User: The target is a DUF2642 domain-containing protein from Paenibacillus.

Target sequence: MNAMLSGKYQSARRSIRILSARIELLEHRVEHLEETVQANILPLPLTRERLHSLVGTSLTVQAFDRKIQGILLSVQPDFLELMDQEGRRVIIPAERITAIDPE

Starting nanobody, numbered sequentially like the target: QVQLQESGGGLVQAGGSLRLSCAASGSTSGINVLTWYRQAPGKQREWVATMATKVPPLYASSVEGRFTLSRDNAKNTVYLQMNSLKPEDTAVYYCNLKVGGRDYWGQGTQVTVSS

Modelled complex:
């Protein structure tokens, strides 16, 4: 193999590795941004003001790929706080919330 | 600011009854969630019961059927009626009030149930 062709082959391989790493990083950033946008956008039938009025009522929150049921204790810009049926306080980051079902 | 004062604790024989009070003072309009906890010496704090505004109260399984929450809005006070008391109910009882995302705690009241 010509020495000039071998040098270009190695340079292309390094470039592919760098681009592949950048693509993987960008894919992780996009996935994280998508999760953040979903968690920060409350379901259309609920606004922050309506959610504050539900403090002290029972509701179901979809987060972390599961349903969490409890009494709404507080609504903060970055998270909700619930109390479950065993009296445990559960902090749910807003970025992890995919749906809220009032009961 | 909000301040909580527990009262009504004391010494009682097994099978007896006590009524605890949690009186709230200060900027307490809109009491939405009030919770009773208890802590025996050397043990972790245990949830007892929670009063909320628009749902029935929740009770720990160990006290359900024996303890009852009620409130007097004129006195800004929540009561915990404790019936059929057992020695394992012996603890310091604390109330906790959630107002505007902040937790307020009382100083506690001792309940001692003798066999």
């Amino acid at each position: 193999m010509n020495a000039m062709l071998s040098g270009k082959y190695q340079s292309a391989r390094r470039s592919i590795r760098i681009l592949s790493a950048r693509i993987e990083l960008l894919e992780h950033r996009v996935e994280h941004l998508e999760e953040t946008v979903q968690a920060n956008i409350l379901p259309l039938p609920l606004t922050r003001e309506r959610l504050h009025s539900l403090v002290g009522t029972s509701l179901t929150v979809q987060a972390f790929d599961r349903k969490i049921q409890g009494i709404l204790l507080s609504v903060q810009p970055d998270f909700l706080e619930l109390m479950d049926q065993e009296g445990r306080r559960v902090i749910i980051p807003a970025e992890r919330i995919t749906a809220i079902d009032p009961e | 600011q909000v301040q909580l004062q527990e009262s009504g604790g004391g010494l009682v024989q097994a099978g007896g009854s006590l009524r605890l009070s949690c009186a709230a003072s200060g900027s307490t309009s809109g009491i939405n969630v009030l919770t009773w906890y208890r802590q025996a010496p050397g043990k972790q704090r245990e949830w007892v019961a929670t009063m909320a505004t628009k749902v029935p109260p929740l009770y720990a399984s160990s006290v359900e059927g024996r303890f009852t929450l009620s409130r007097d809005n004129a006195k800004n006070t929540v009561y915990l009626q404790m019936n059929s008391l057992k020695p394992e109910d012996t603890a310091v009882y604390y109330c906790n009030l959630k107002v505007g995302g902040r937790d307020y705690w009382g100083q506690g009241t001792q309940v001692t149930v003798s066999s």

Reply: Every structure and outcome here is computed by a prediction model, and none is a laboratory measurement.

User: What happens in the first round, with T50L and A52D in CDR2?

Reply: Predicted affinity decreases sharply. In the starting design, binder Thr50 rests against target Met83, and Ala52 against target Gly56 and Ile71. The variant has no reliable pose. Leucine may crowd the site, or aspartate may bury a charge against nonpolar surface, but their effects cannot be separated.

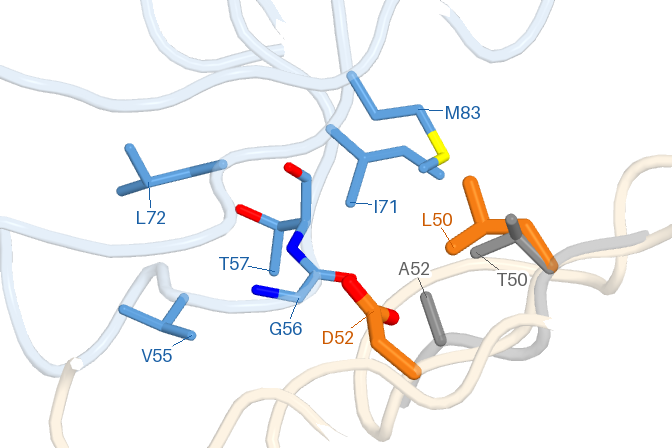
T50L and A52D are overlaid on the earlier pose near target Gly56, Ile71 and Met83, with old side chains gray, new ones orange and target residues blue. The close-ups each come from a single predicted structure, whose polar contacts are dashed; the text follows the consensus of the predictions, so the two can differ.

User: What about N96H with G100E in CDR3?

Reply: The pair is predicted to impair binding severely. Binder Asn96 hydrogen-bonds to target Arg89 in the incumbent, while Gly100 grazes target Gln76. Both replacements are larger and could disturb the loop, though the variant's placement is too uncertain to tell.

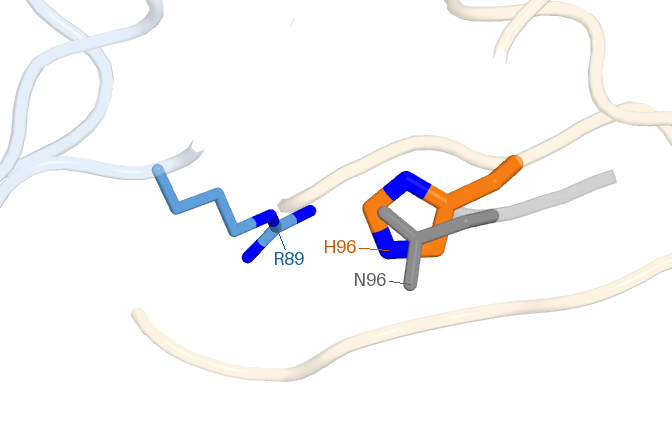
N96H is shown with target Arg89.

User: And V55M in the binder's CDR2?

Reply: Predicted affinity falls steeply. Binder Val55 sits against target Thr57, Ser58 and Ile71, and with methionine no dependable pose emerges. Both side chains are hydrophobic, so the extra length may be the problem.

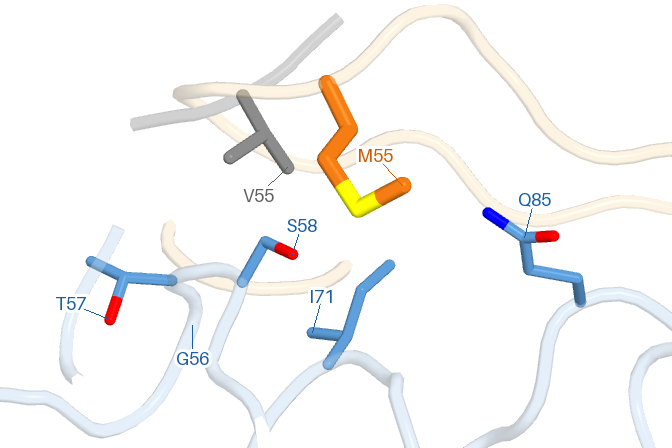
V55M is shown near target Thr57, Ser58 and Ile71.

User: How does T35N in CDR1 fare?

Reply: It is predicted to impair binding greatly. Binder Thr35 only brushes target Met83, and the variant cannot be placed with confidence. So faint a contact explains little, although asparagine's larger polar amide may fit poorly here.

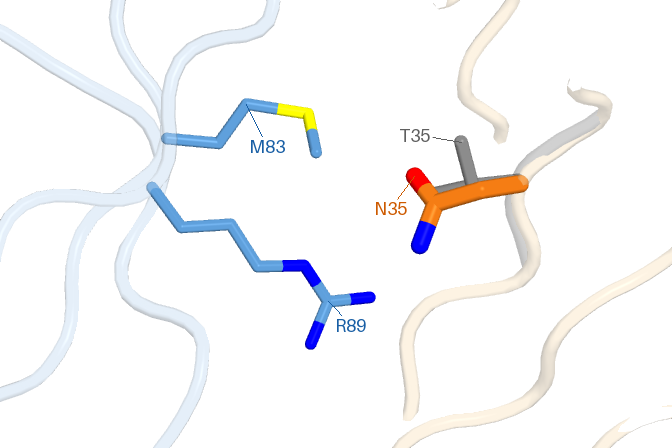
T35N is overlaid on the earlier pose near target Met83 and Arg89.

User: What does T28V in CDR1 do?

Reply: Predicted affinity decreases, and the pose becomes uncertain. Binder Thr28 has no consistent contact with the target, so the contacts do not explain this result.

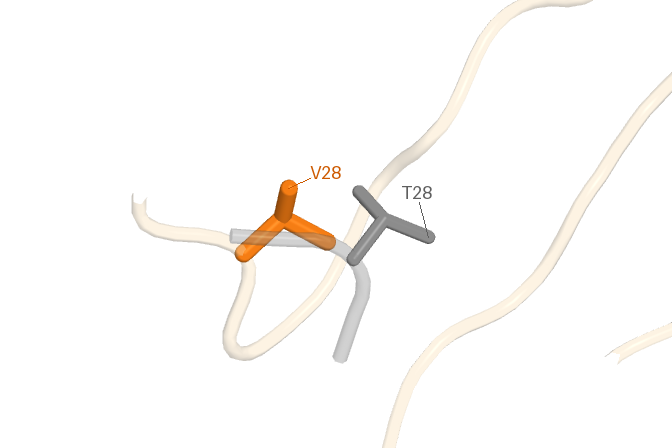
T28V is shown with no target residue close enough to draw.

User: What about T53S in CDR2 with G100A in CDR3?

Reply: Together they are predicted to impair binding. Binder Thr53 lightly touches target Val55 and Gly56, as Gly100 does target Gln76, and the variant lacks a trustworthy pose. Removing one methyl group and adding another might alter loop shape, but neither substitution is isolated.

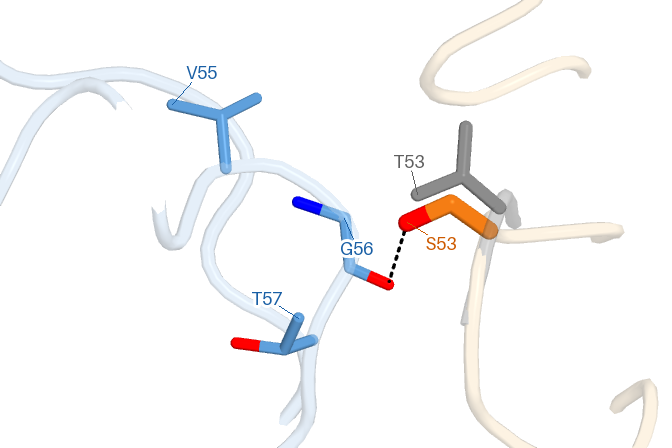
T53S is shown near target Val55, Gly56 and Thr57.

User: How does L58F in CDR2 compare?

Reply: Predicted affinity goes down. Binder Leu58 leans on target Ile71, whereas the phenylalanine variant has no clear placement. A rigid aromatic ring may fit that surface less well than a branched aliphatic chain.

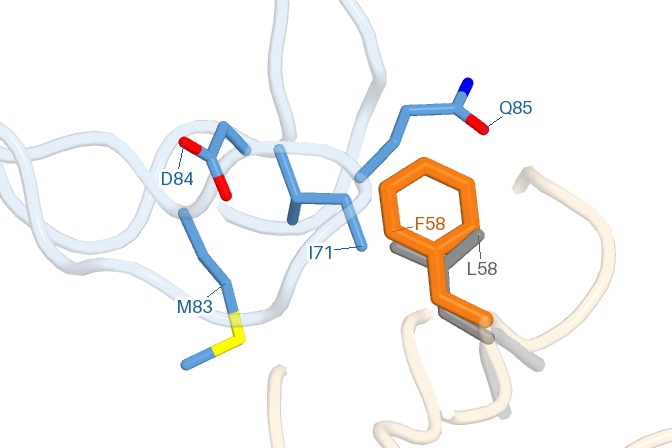
L58F is shown near target Ile71, Met83 and Gln85.

User: And V33T in CDR1 with V55L in CDR2?

Reply: The predicted decrease in affinity is large. Binder Val33 meets target Leu73, and binder Val55 meets target Thr57, Ser58 and Ile71. The variant's pose is unresolved. Threonine adds a hydroxyl to a hydrophobic contact, while leucine, like methionine earlier, enlarges position 55. Either could be responsible.

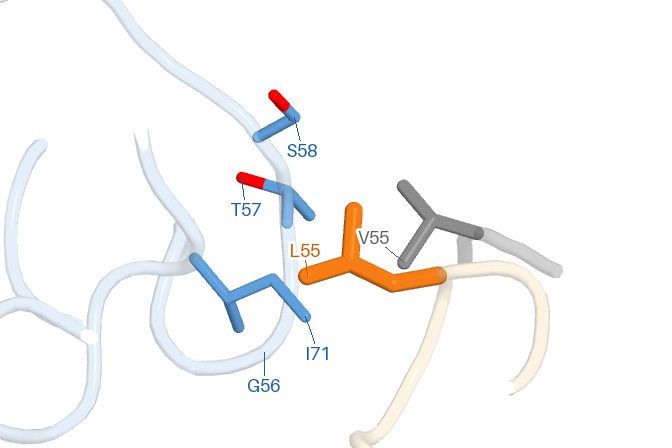
V55L is overlaid on the earlier pose near target Thr57, Ser58 and Ile71.

User: What happens with T50R in CDR2?

Reply: It is predicted to impair binding heavily. Compact binder Thr50 lies against target Met83, and arginine yields no credible pose. Its positive charge near target Arg89 may be unfavorable, but limited room would also fit the earlier variant containing Leu50.

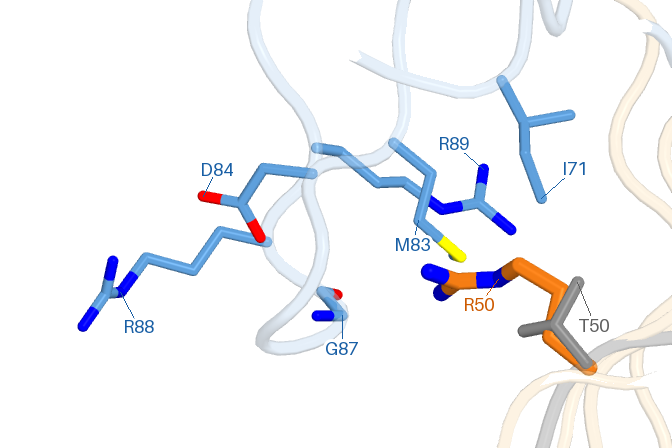
T50R is overlaid on the earlier pose near target Ile71, Met83 and Arg89.

User: What about G101L in CDR3?

Reply: Predicted affinity drops sharply. Binder Gly101 skims target Ser74 and Gln76, and the leucine variant has no settled pose. The loop may need glycine's backbone freedom, or may lack space for a side chain.

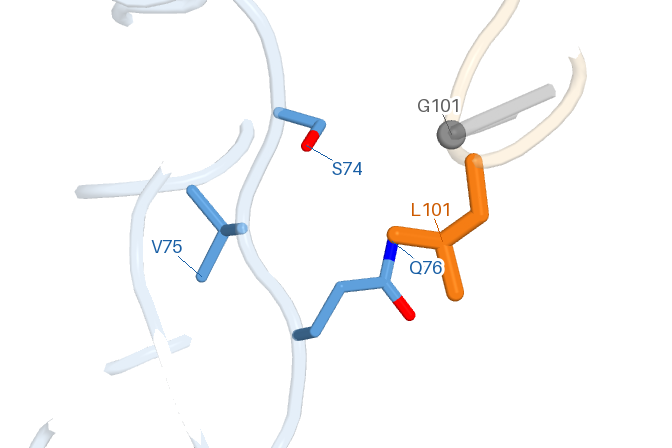
G101L is shown near target Ser74, Val75 and Gln76.

User: And K98I in CDR3?

Reply: It is predicted to improve binding, and this variant becomes the incumbent. Binder Lys98 lies against target Leu73 and forms a salt bridge with target Glu81, but also sits near the like-charged target Arg89. Isoleucine keeps only the Leu73 contact, and the hydrogen bonds from binder Tyr37 and Asn96 to Arg89 disappear too. Relief of charge repulsion and a better hydrophobic match plausibly outweigh those losses.

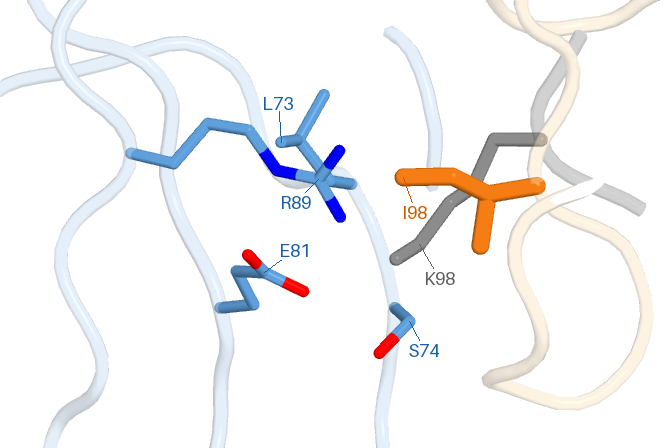
K98I is shown near target Leu73, Glu81 and Arg89.

User: What does V55S do in the binder's CDR2?

Reply: Predicted affinity is essentially unchanged, so the incumbent stays. Binder Val55 now rests on target Ser58 and Ile71. Serine keeps the Ile71 contact and hydrogen-bonds to the Ser58 backbone, perhaps offsetting the lost nonpolar surface.

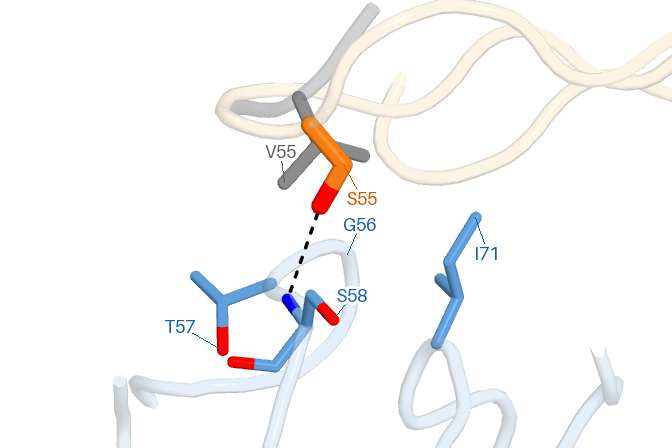
V55S is shown near target Ser58 and Ile71.

User: How about T53I with K54H in CDR2?

Reply: Predicted binding holds level, and neither is kept. Binder Ile53 presses against target Gly56, which threonine only grazes. His54 retains lysine's contact with target Thr57 and adds a backbone-to-backbone hydrogen bond with Gly56. These added contacts bring no evident net benefit.

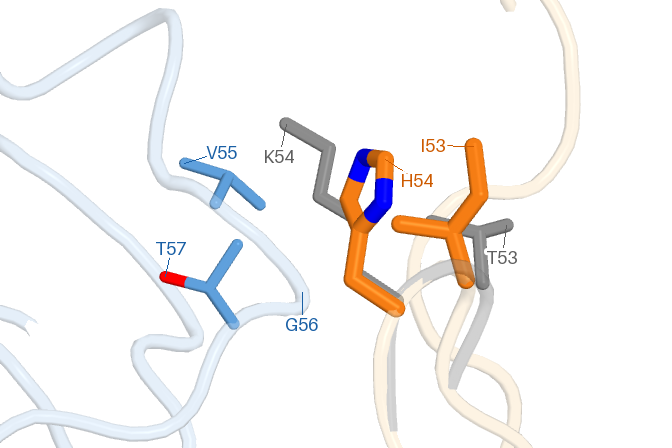
T53I and K54H are shown near target Val55, Gly56 and Thr57, with the old binder overlaid on the new pose.

User: And N32H in CDR1?

Reply: Predicted affinity stays about the same, and the incumbent stands. Binder Asn32 rests on target Val55, while histidine only brushes target Val55 and Gly56. Close packing at this position may matter little.

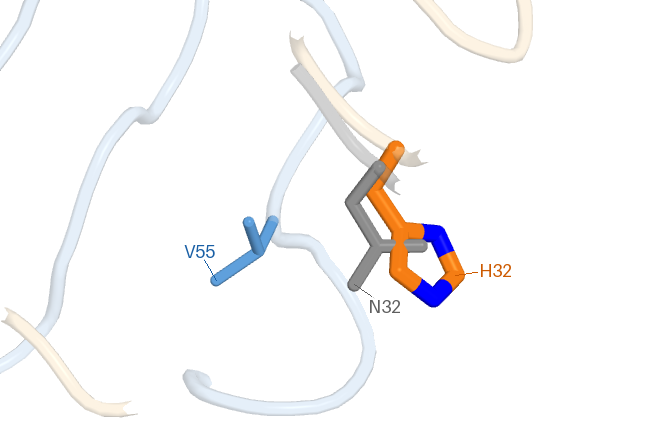
N32H is shown with target Val55.

User: What about T35S in CDR1?

Reply: It makes no appreciable difference to predicted binding and is not carried forward. Binder Ser35 grazes target Met83 just as threonine does. Taken with the asparagine result, this suggests that a small side chain suits the position and the methyl group is dispensable.

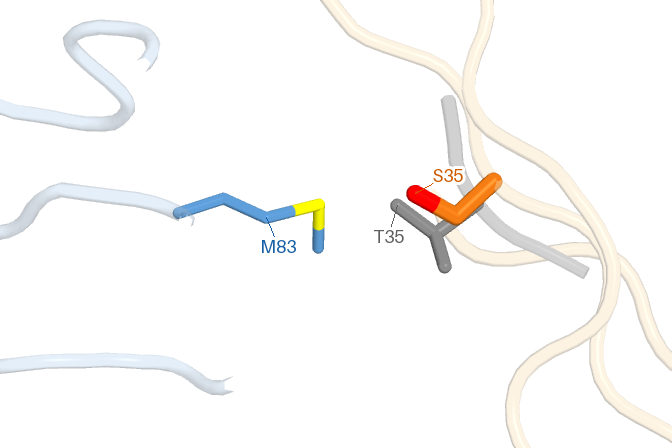
T35S is shown with target Met83.

User: What happens with N32K in CDR1 and V55A in CDR2?

Reply: Predicted affinity increases, making this the new incumbent. Binder Lys32 keeps asparagine's contact with target Val55. Binder Ala55 retains target Ile71 but gives up Ser58, and binder Lys54 gains a backbone-to-backbone hydrogen bond with target Gly56. The smaller residue may let CDR2 settle closer, although that bond also appears with His54 without a gain. Neither substitution can be credited alone.

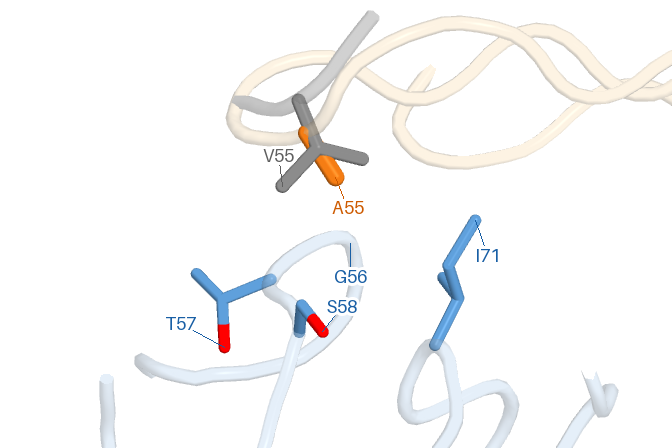
V55A is shown near target Gly56, Ser58 and Ile71.

User: Which design is best overall, and what does this target want from a binder?

Reply: The best carries K98I, N32K and V55A. Its predicted binding is far better than that of the starting design, and its modelled interface is moderately confident.

Final sequence: QVQLQESGGGLVQAGGSLRLSCAASGSTSGIKVLTWYRQAPGKQREWVATMATKAPPLYASSVEGRFTLSRDNAKNTVYLQMNSLKPEDTAVYYCNLIVGGRDYWGQGTQVTVSS

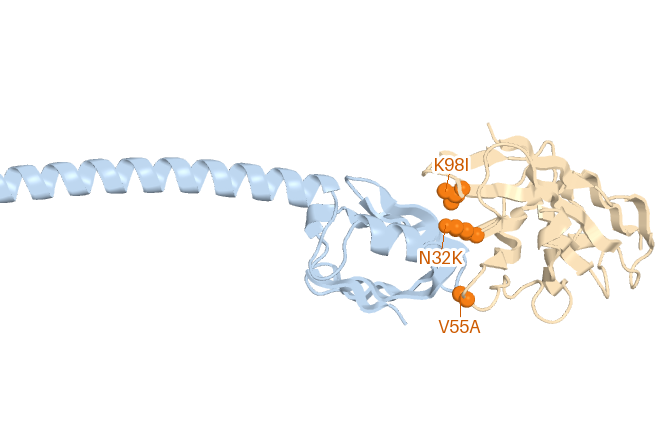
The final complex shows the target in pale blue and the binder in pale orange, with side chains that differ from the start as orange spheres.

The predictions favor compact, mostly nonpolar side chains against the target's strands. Binder Val33 and Ile98 cover target Leu73, and isoleucine is preferred over lysine at 98 even at the cost of a salt bridge. Binder Ala52, Ala55 and Leu58 gather on target Ile71, while Thr50 and framework Trp47 meet target Met83.

Around that core, binder Lys32 touches target Val55, the Lys54 backbone bonds to target Gly56, and Asp103 forms a salt bridge with target Arg89. Trp47 and Asp103 are never varied, so their importance is inferred from contacts alone.

The predictions also favor valine or something smaller at binder position 55, threonine or serine at 35, threonine at 28 and glycine at 101. They argue against extra bulk at 35, 50, 55, 58 and 101, and probably against positive charge close to target Arg89.